The target is a DNA mimic protein DMP19 C-terminal domain-containing protein from Gammaproteobacteria.

Target sequence: MAQEYPASYDAVSEKYEAVGFSNLSEKEQAIYTIWWLEAEVNNGGFHQYFWNSSGDHAAFALKSLNNIGATKTASLLQQAIDVAFNGKLPESRLERQNHLKIDEVSKMDKLGDLDSEFYEYSENFYEMLDAYVAK

Starting minibinder: QPYFRIRNLEKDLQPDPEGIVRAFFRLDGGEPSPNAERAIAYLEERGYEVEVIIDLKRDKSYLKARLKQ

Predicted complex (target, then binder):
């Protein structure tokens, strides 16, 4: 609870469980997808983010980051998509997992470099998200 | 500081068609993170044998798990 993520995330997460992603508002979807992007990348990098179900919303997370003005973070996510999937995000989690097989050392190293940049937290995207949502 | 929120373990720790569960975590000071430890415990409680691979170069731990027998 020491991290400064949007206070509304808990309510959005509860709503997601009740009604599903497509029945969230656009602002709720932005909160949900950016939170899971940050949580998964922080916990295990872009590889974990794409490997897990959180990656199902990567395209929406990218759009939301640009919408809130988090262009550095959006650029990192786009570069990660380029590295992992040659710029074309697969439609299924299984297909993402097939692209991410651990034995592709070059891909793993490049994703690791992007993780290191993300871990600088040089852009306060949660503050930008809060401002966007408050409009 | 690494963020160690509880993940949806059931949703994300499902076996592939060959019966293998794989998971990936950032290290915590060169050791498996609290989330990796929760994943290990979750899988072991359900009868999986869990191999833990530490990659210090990439600052990651990798789990590879298979049902015992």

Every structure and outcome here is a computational prediction, and none has been tested in the lab.

The first mutant, binder Asp12 to Tyr, is predicted to be a far weaker binder than the starting design, which remains the baseline. From its loop, Asp12 hydrogen-bonds to the backbone and side chain of target Ser53 and forms a salt bridge with target Arg93. A bulky, neutral ring probably cannot reproduce that network, though the mutant has no reliable pose to inspect.

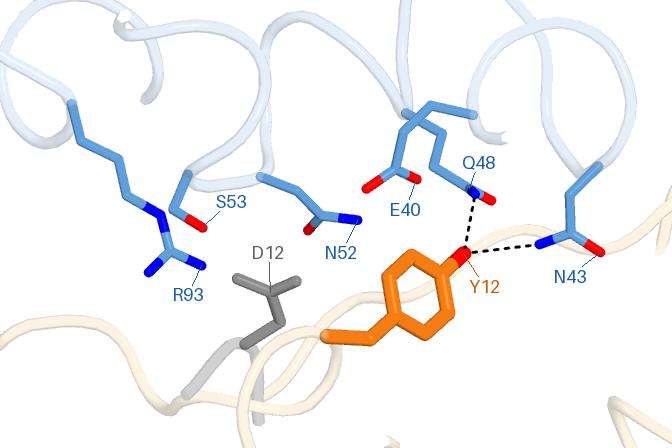
Binder Asp12 to Tyr near target Ser53 and Arg93, with the old side chain gray, the new one orange and target residues blue. Each close-up shows one of several predicted models, with close polar atoms joined by dashes; only those that persist from model to model count as bonds in the text.

Next come binder Gln1 to Ile, Arg26 to Val and Arg58 to His, which together diminish predicted binding. Gln1 only grazes the target, but Arg26, on the first strand, hydrogen-bonds to target Asn42 and Asn43 and rests against Tyr119. Binder Arg58, in a loop, pairs with target Asp109. Losing the arginines is a reasonable explanation, but the pose is uncertain and the replacements cannot be separated.

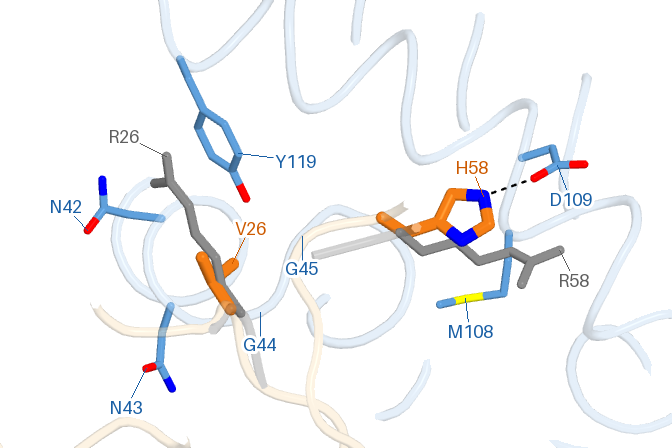
Binder Arg26 to Val and Arg58 to His, with target Asn42, Asn43, Asp109 and Tyr119.

With the loop replacements Tyr3 to Arg, Arg5 to Pro and Pro32 to Leu in place, the binder is expected to bind far better, and all three enter the baseline. Where Tyr3 only brushes target Ala39, Arg3 forms a salt bridge with target Glu38 and a hydrogen bond to the backbone of target Gln3. Positions 5 and 32 make no lasting contact before or after. The pose also shifts, settling binder Phe4 against target Tyr5, Glu38 and Ala39, so the gain may combine charge pairing with new packing.

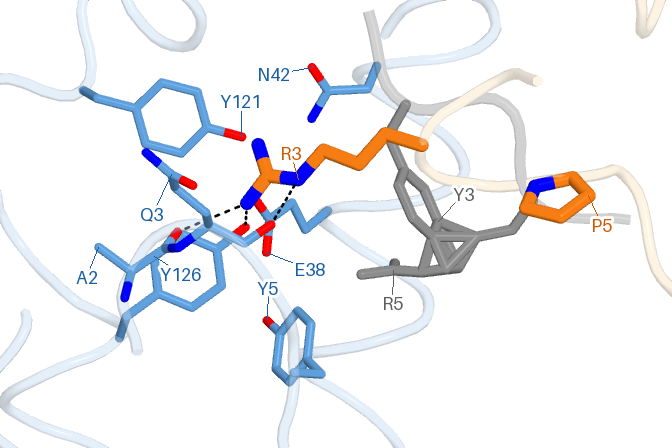
Binder Tyr3 to Arg and Arg5 to Pro, with target Gln3, Tyr5 and Glu38.

Binder Phe4 to Val leaves the modelled hold much looser than in the new baseline. The phenyl ring lies against target Tyr5, Trp35, Glu38, Ala39 and Asn42, while its backbone hydrogen-bonds to target Asn43. Valine keeps only a glancing contact with Asn43 and seems too short to cover this largely helical surface.

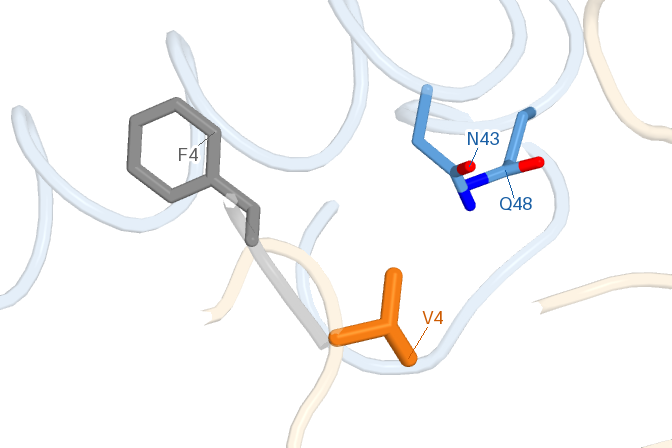
Binder Phe4 to Val near target Asn43 and Gln48, with the old binder laid onto the new pose.

When binder Phe4 to Leu, Asp12 to Val and Arg58 to Trp are combined, predicted engagement fades sharply. In a shifted pose, Leu4 retains only target Asn42 among the ring's packing partners. Val12 touches target Trp36 and Asn52 but loses the aspartate's polar bonds, and Trp58 trades its salt bridge for contact with target Val105. Nonpolar contacts appear to be poor compensation here.

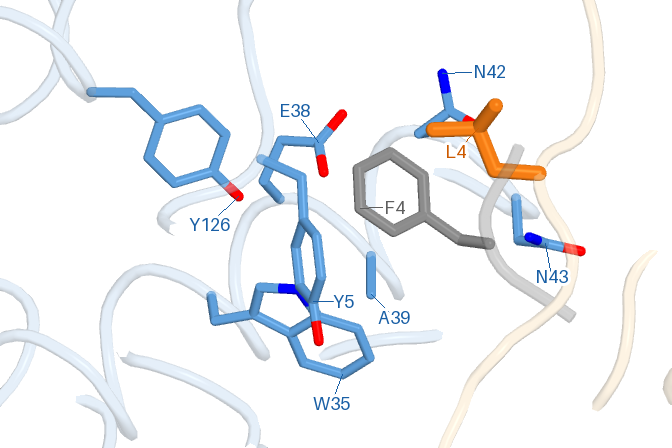
Binder Phe4 to Leu, with target Trp35, Glu38, Asn42 and Asn43.

The mutant carrying Lys11 to Glu, Arg22 to Ile and Phe25 to Asn is computed to be a much weaker binder. Glu11 loses the lysine's packing against target Ser53, and Ile22 gives up close contact and a backbone hydrogen bond with target Trp51. Asn25 adds hydrogen bonds to target Asn42, Asn43 and Tyr119, but the binder moves and its Phe4 loses several contacts. The new bonds apparently do not repay those losses.

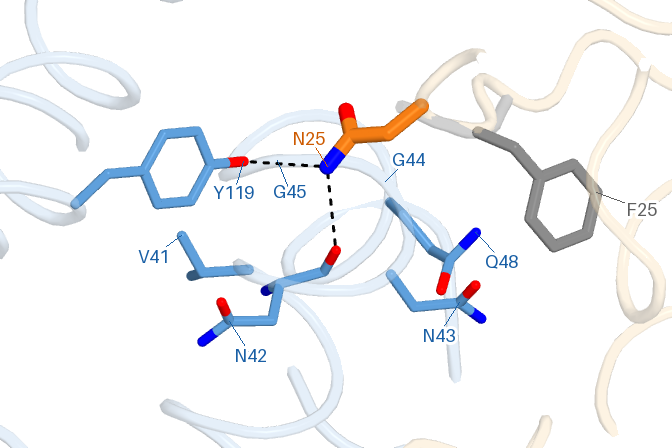
Binder Phe25 to Asn, with target Asn42, Asn43, Gly44 and Tyr119.

Here binder Arg3 to Tyr is tested alone, and predicted binding is greatly diminished. The restored tyrosine merely skims target Trp35, the links to target Glu38 and Gln3 vanish, and neighbouring binder Phe4 loses part of its packing. This reversal shows that Arg3 matters within the earlier triple replacement, perhaps because it also helps seat the ring.

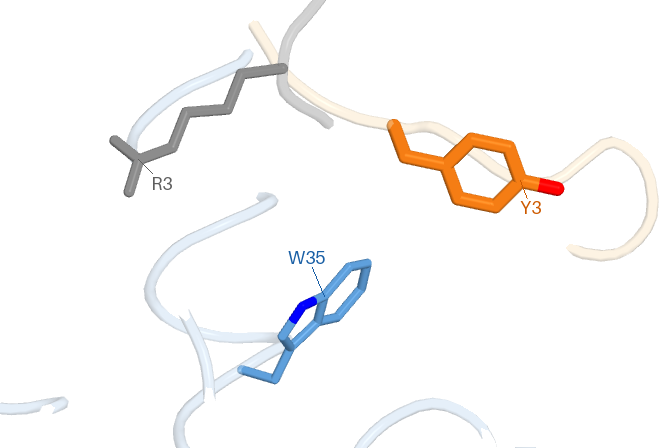
Binder Arg3 to Tyr near target Trp35, with the old binder laid onto the new pose.

With Asp12 to Pro, the binder is expected to bind far worse. No dependable pose emerges, so the reason is an inference: proline has no carboxylate to offer target Ser53 and Arg93, and its ring restricts the shape of the loop.

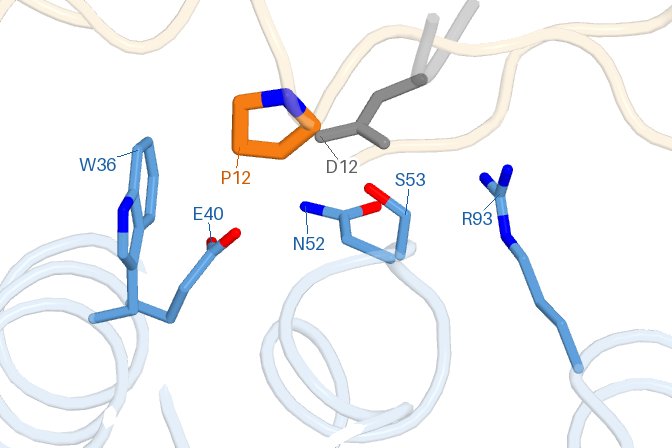
Binder Asp12 to Pro, with target Asn52, Ser53 and Arg93.

Binder Asp12 to Asn leaves the predicted grip far looser. Asparagine keeps the hydrogen bonds to target Ser53 and Arg93, and even removes a close approach of like charges with target Glu40. It cannot keep the salt bridge to Arg93, however, and binder Arg7 also loses its pairing with target Asp10. Since the shape hardly changes, the negative charge looks like the key property at position 12.

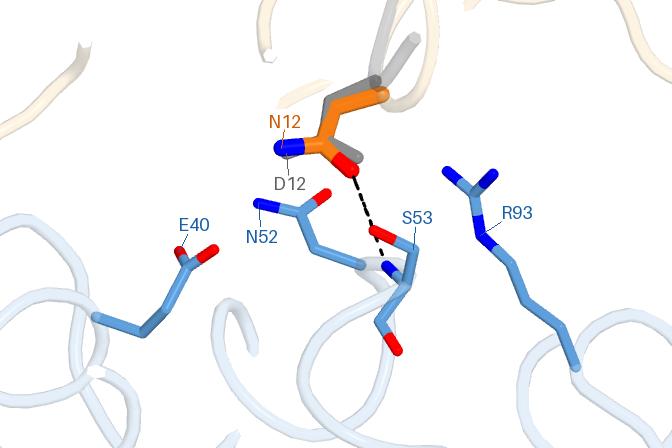
Binder Asp12 to Asn, with target Glu40, Ser53 and Arg93.

For binder Phe4 to Trp, modelled engagement fades. Tryptophan preserves most of the ring's contacts, but not the one with target Trp35, and binder Arg3 loses its salt bridge to target Glu38. The penalty is smaller than with valine, suggesting that this patch suits an aromatic ring but fits the larger one less well.

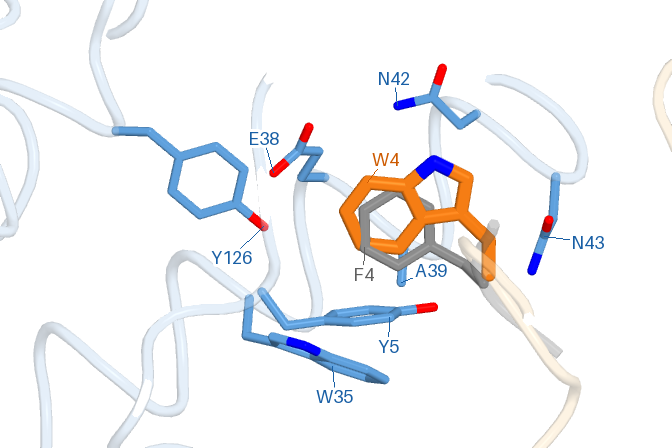
Binder Phe4 to Trp, with target Tyr5, Trp35, Glu38 and Ala39.

The Arg58 to Trp mutant is a weaker binder than the baseline in the prediction. Tryptophan hydrogen-bonds to target Asp109 and lies along target Gly112 and Asp113, while binder Lys57 takes over the salt bridge. These substitutes may only partly make up for an arginine facing an acidic patch.

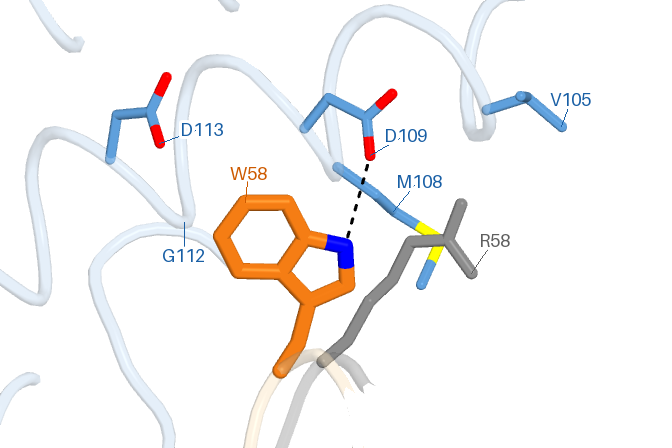
Binder Arg58 to Trp, with target Asp109, Gly112 and Asp113.

Binder Lys11 to Phe is examined next, and it reduces predicted binding. Both residues lean on target Ser53 and hydrogen-bond through their backbone to target Arg93, so the local contacts do not explain the result. Farther away, binder Phe4 loses its packing with target Tyr5, Trp35 and Glu38, which may contribute.

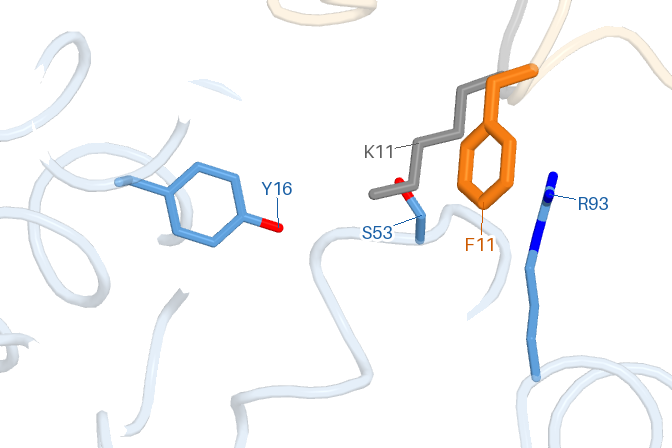
Binder Lys11 to Phe, with target Tyr16, Ser53 and Arg93.

With Arg58 to Thr in place, the binder is expected to bind much worse. Short, neutral threonine scarcely reaches target Asp109, and binder Phe4 and Arg7 lose contacts as well. A new salt bridge between binder Asp16 and target Lys101 is evidently not enough. Set beside tryptophan's milder loss, this suggests that both reach and charge count at position 58.

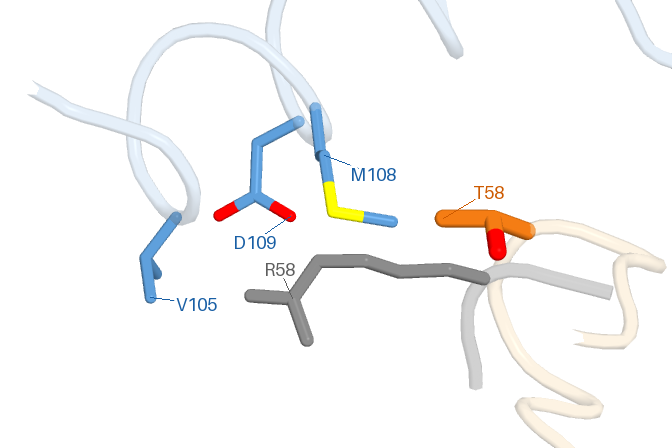
Binder Arg58 to Thr, with target Val105, Met108 and Asp109.

For the mutant combining binder Phe4 to Tyr, Lys11 to Gln and Arg58 to Ser, computed engagement drops steeply. Tyr4 keeps the ring's packing and hydrogen-bonds to target Glu38, though its backbone bond to target Asn43 is gone. Gln11 adds a hydrogen bond to target Ser53, while Ser58 has no stable partner. The lost salt bridges from binder positions 58 and 7 may outweigh the additions, but no single replacement can be blamed.

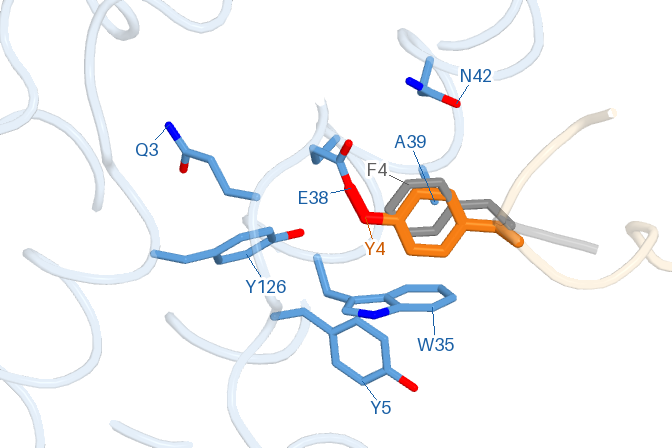
Binder Phe4 to Tyr, with target Tyr5, Trp35, Glu38 and Asn42.

Together, binder Phe4 to Tyr, Asp12 to Tyr and Tyr62 to Trp leave the predicted hold much looser. Tyr62, on the third strand, has no consistent target contact in the baseline, and the mutant cannot be placed with confidence. Asp12 to Tyr is a likely contributor, given its effect alone on the starting design.

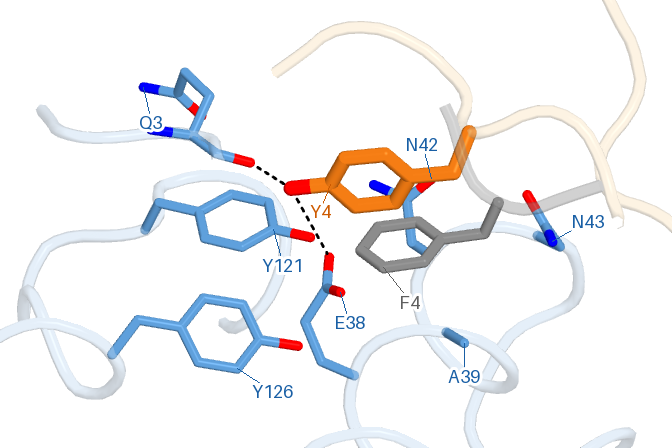
Binder Phe4 to Tyr, with target Glu38, Ala39, Asn42 and Asn43.

The Phe24 to Val mutant is predicted to be a stronger binder, and it becomes the baseline. On the first strand, phenylalanine sits against target His47 and Trp51, whereas valine meets target His47 and Gln48. Binder Arg26 and Arg58 gain hydrogen bonds to the backbones of target Asn42 and Ile102, respectively. Valine's branched side chain suits a strand, and its smaller size may let the surrounding interface settle more closely.

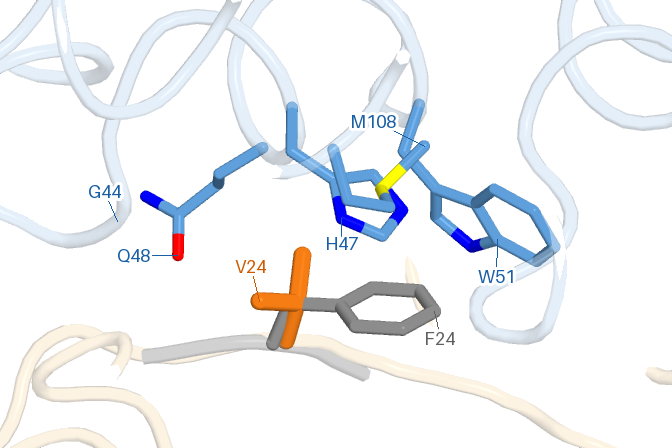
Binder Phe24 to Val, with target His47, Gln48 and Trp51.

Binder Asn8 to Lys, Arg22 to Leu and Val24 to Leu are tested together, and predicted binding is greatly diminished. Locally, little looks amiss: Lys8 adds a salt bridge to target Glu40, Leu22 keeps the contacts with target Trp51, and Leu24 extends to target Gly44. The cost may lie elsewhere, as binder Phe4 leaves target Trp35 and Glu38, and binder Arg3 loses a hydrogen bond to target Tyr121.

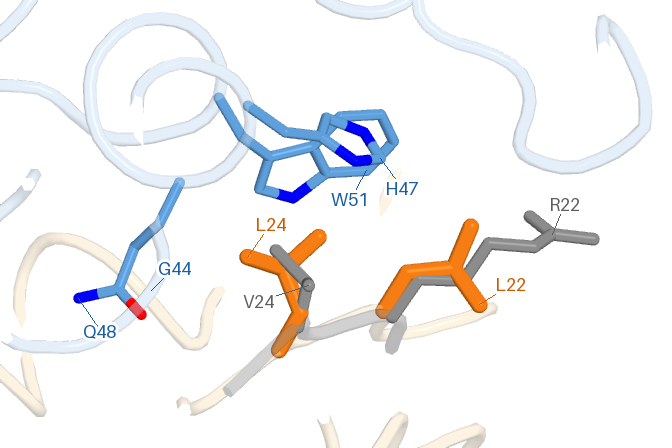
Binder Val24 to Leu and Arg22 to Leu, with target Gly44, His47, Gln48 and Trp51.

With Arg7 to Phe, the binder is expected to bind worse. This loop arginine stretches along target Tyr9, Trp35 and Trp36 and forms a salt bridge with target Asp10. Phenylalanine makes only faint contact with Trp36. Despite its aromatic lining, the site seems to prefer a long, flexible side chain with a positive tip.

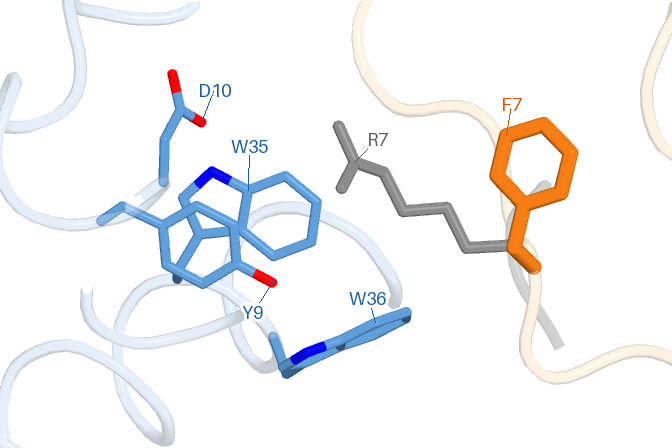
Binder Arg7 to Phe, with target Tyr9, Asp10, Trp35 and Trp36.

The best design of the series carries Tyr3 to Arg, Arg5 to Pro, Phe24 to Val and Pro32 to Leu. It is predicted to bind far better than the start, with a confidently modelled interface.

Final sequence: QPRFPIRNLEKDLQPDPEGIVRAVFRLDGGELSPNAERAIAYLEERGYEVEVIIDLKRDKSYLKARLKQ

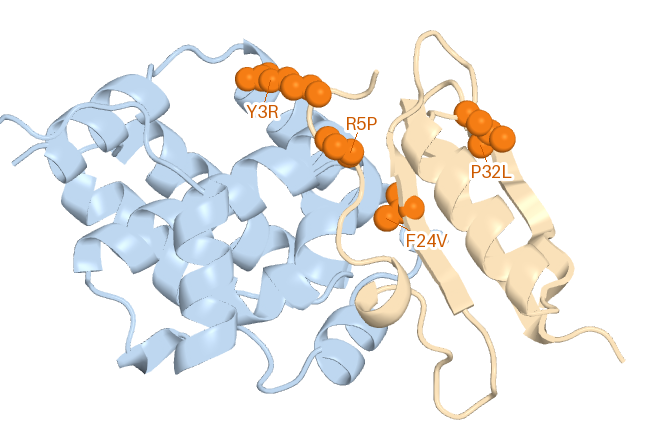
The whole final complex, with the target pale blue, the binder pale orange and side chains that differ from the start as orange spheres.

The predictions favor a binder that answers this target's charges with well-placed loop residues: Arg3 for target Glu38, Arg7 for target Asp10 and its aromatic neighbours, and Asp12 for target Arg93 and Ser53. Arginine is also preferred at binder position 58, where it pairs with target Asp109 in earlier baselines and contacts target Ile102 and Met108 in the best design.

For packing, they favor phenylalanine at binder position 4, against target Trp35, Glu38, Ala39 and Asn42, and a compact valine at position 24, against target His47 and Gln48. Binder Lys11, Arg22 and Arg26 are worth keeping, although the two arginines are replaced only in combinations. The changes to avoid are neutralizing the paired charges, even with a near match like asparagine, shrinking or enlarging the side chain at position 4, and adding contacts at the price of unseating that ring.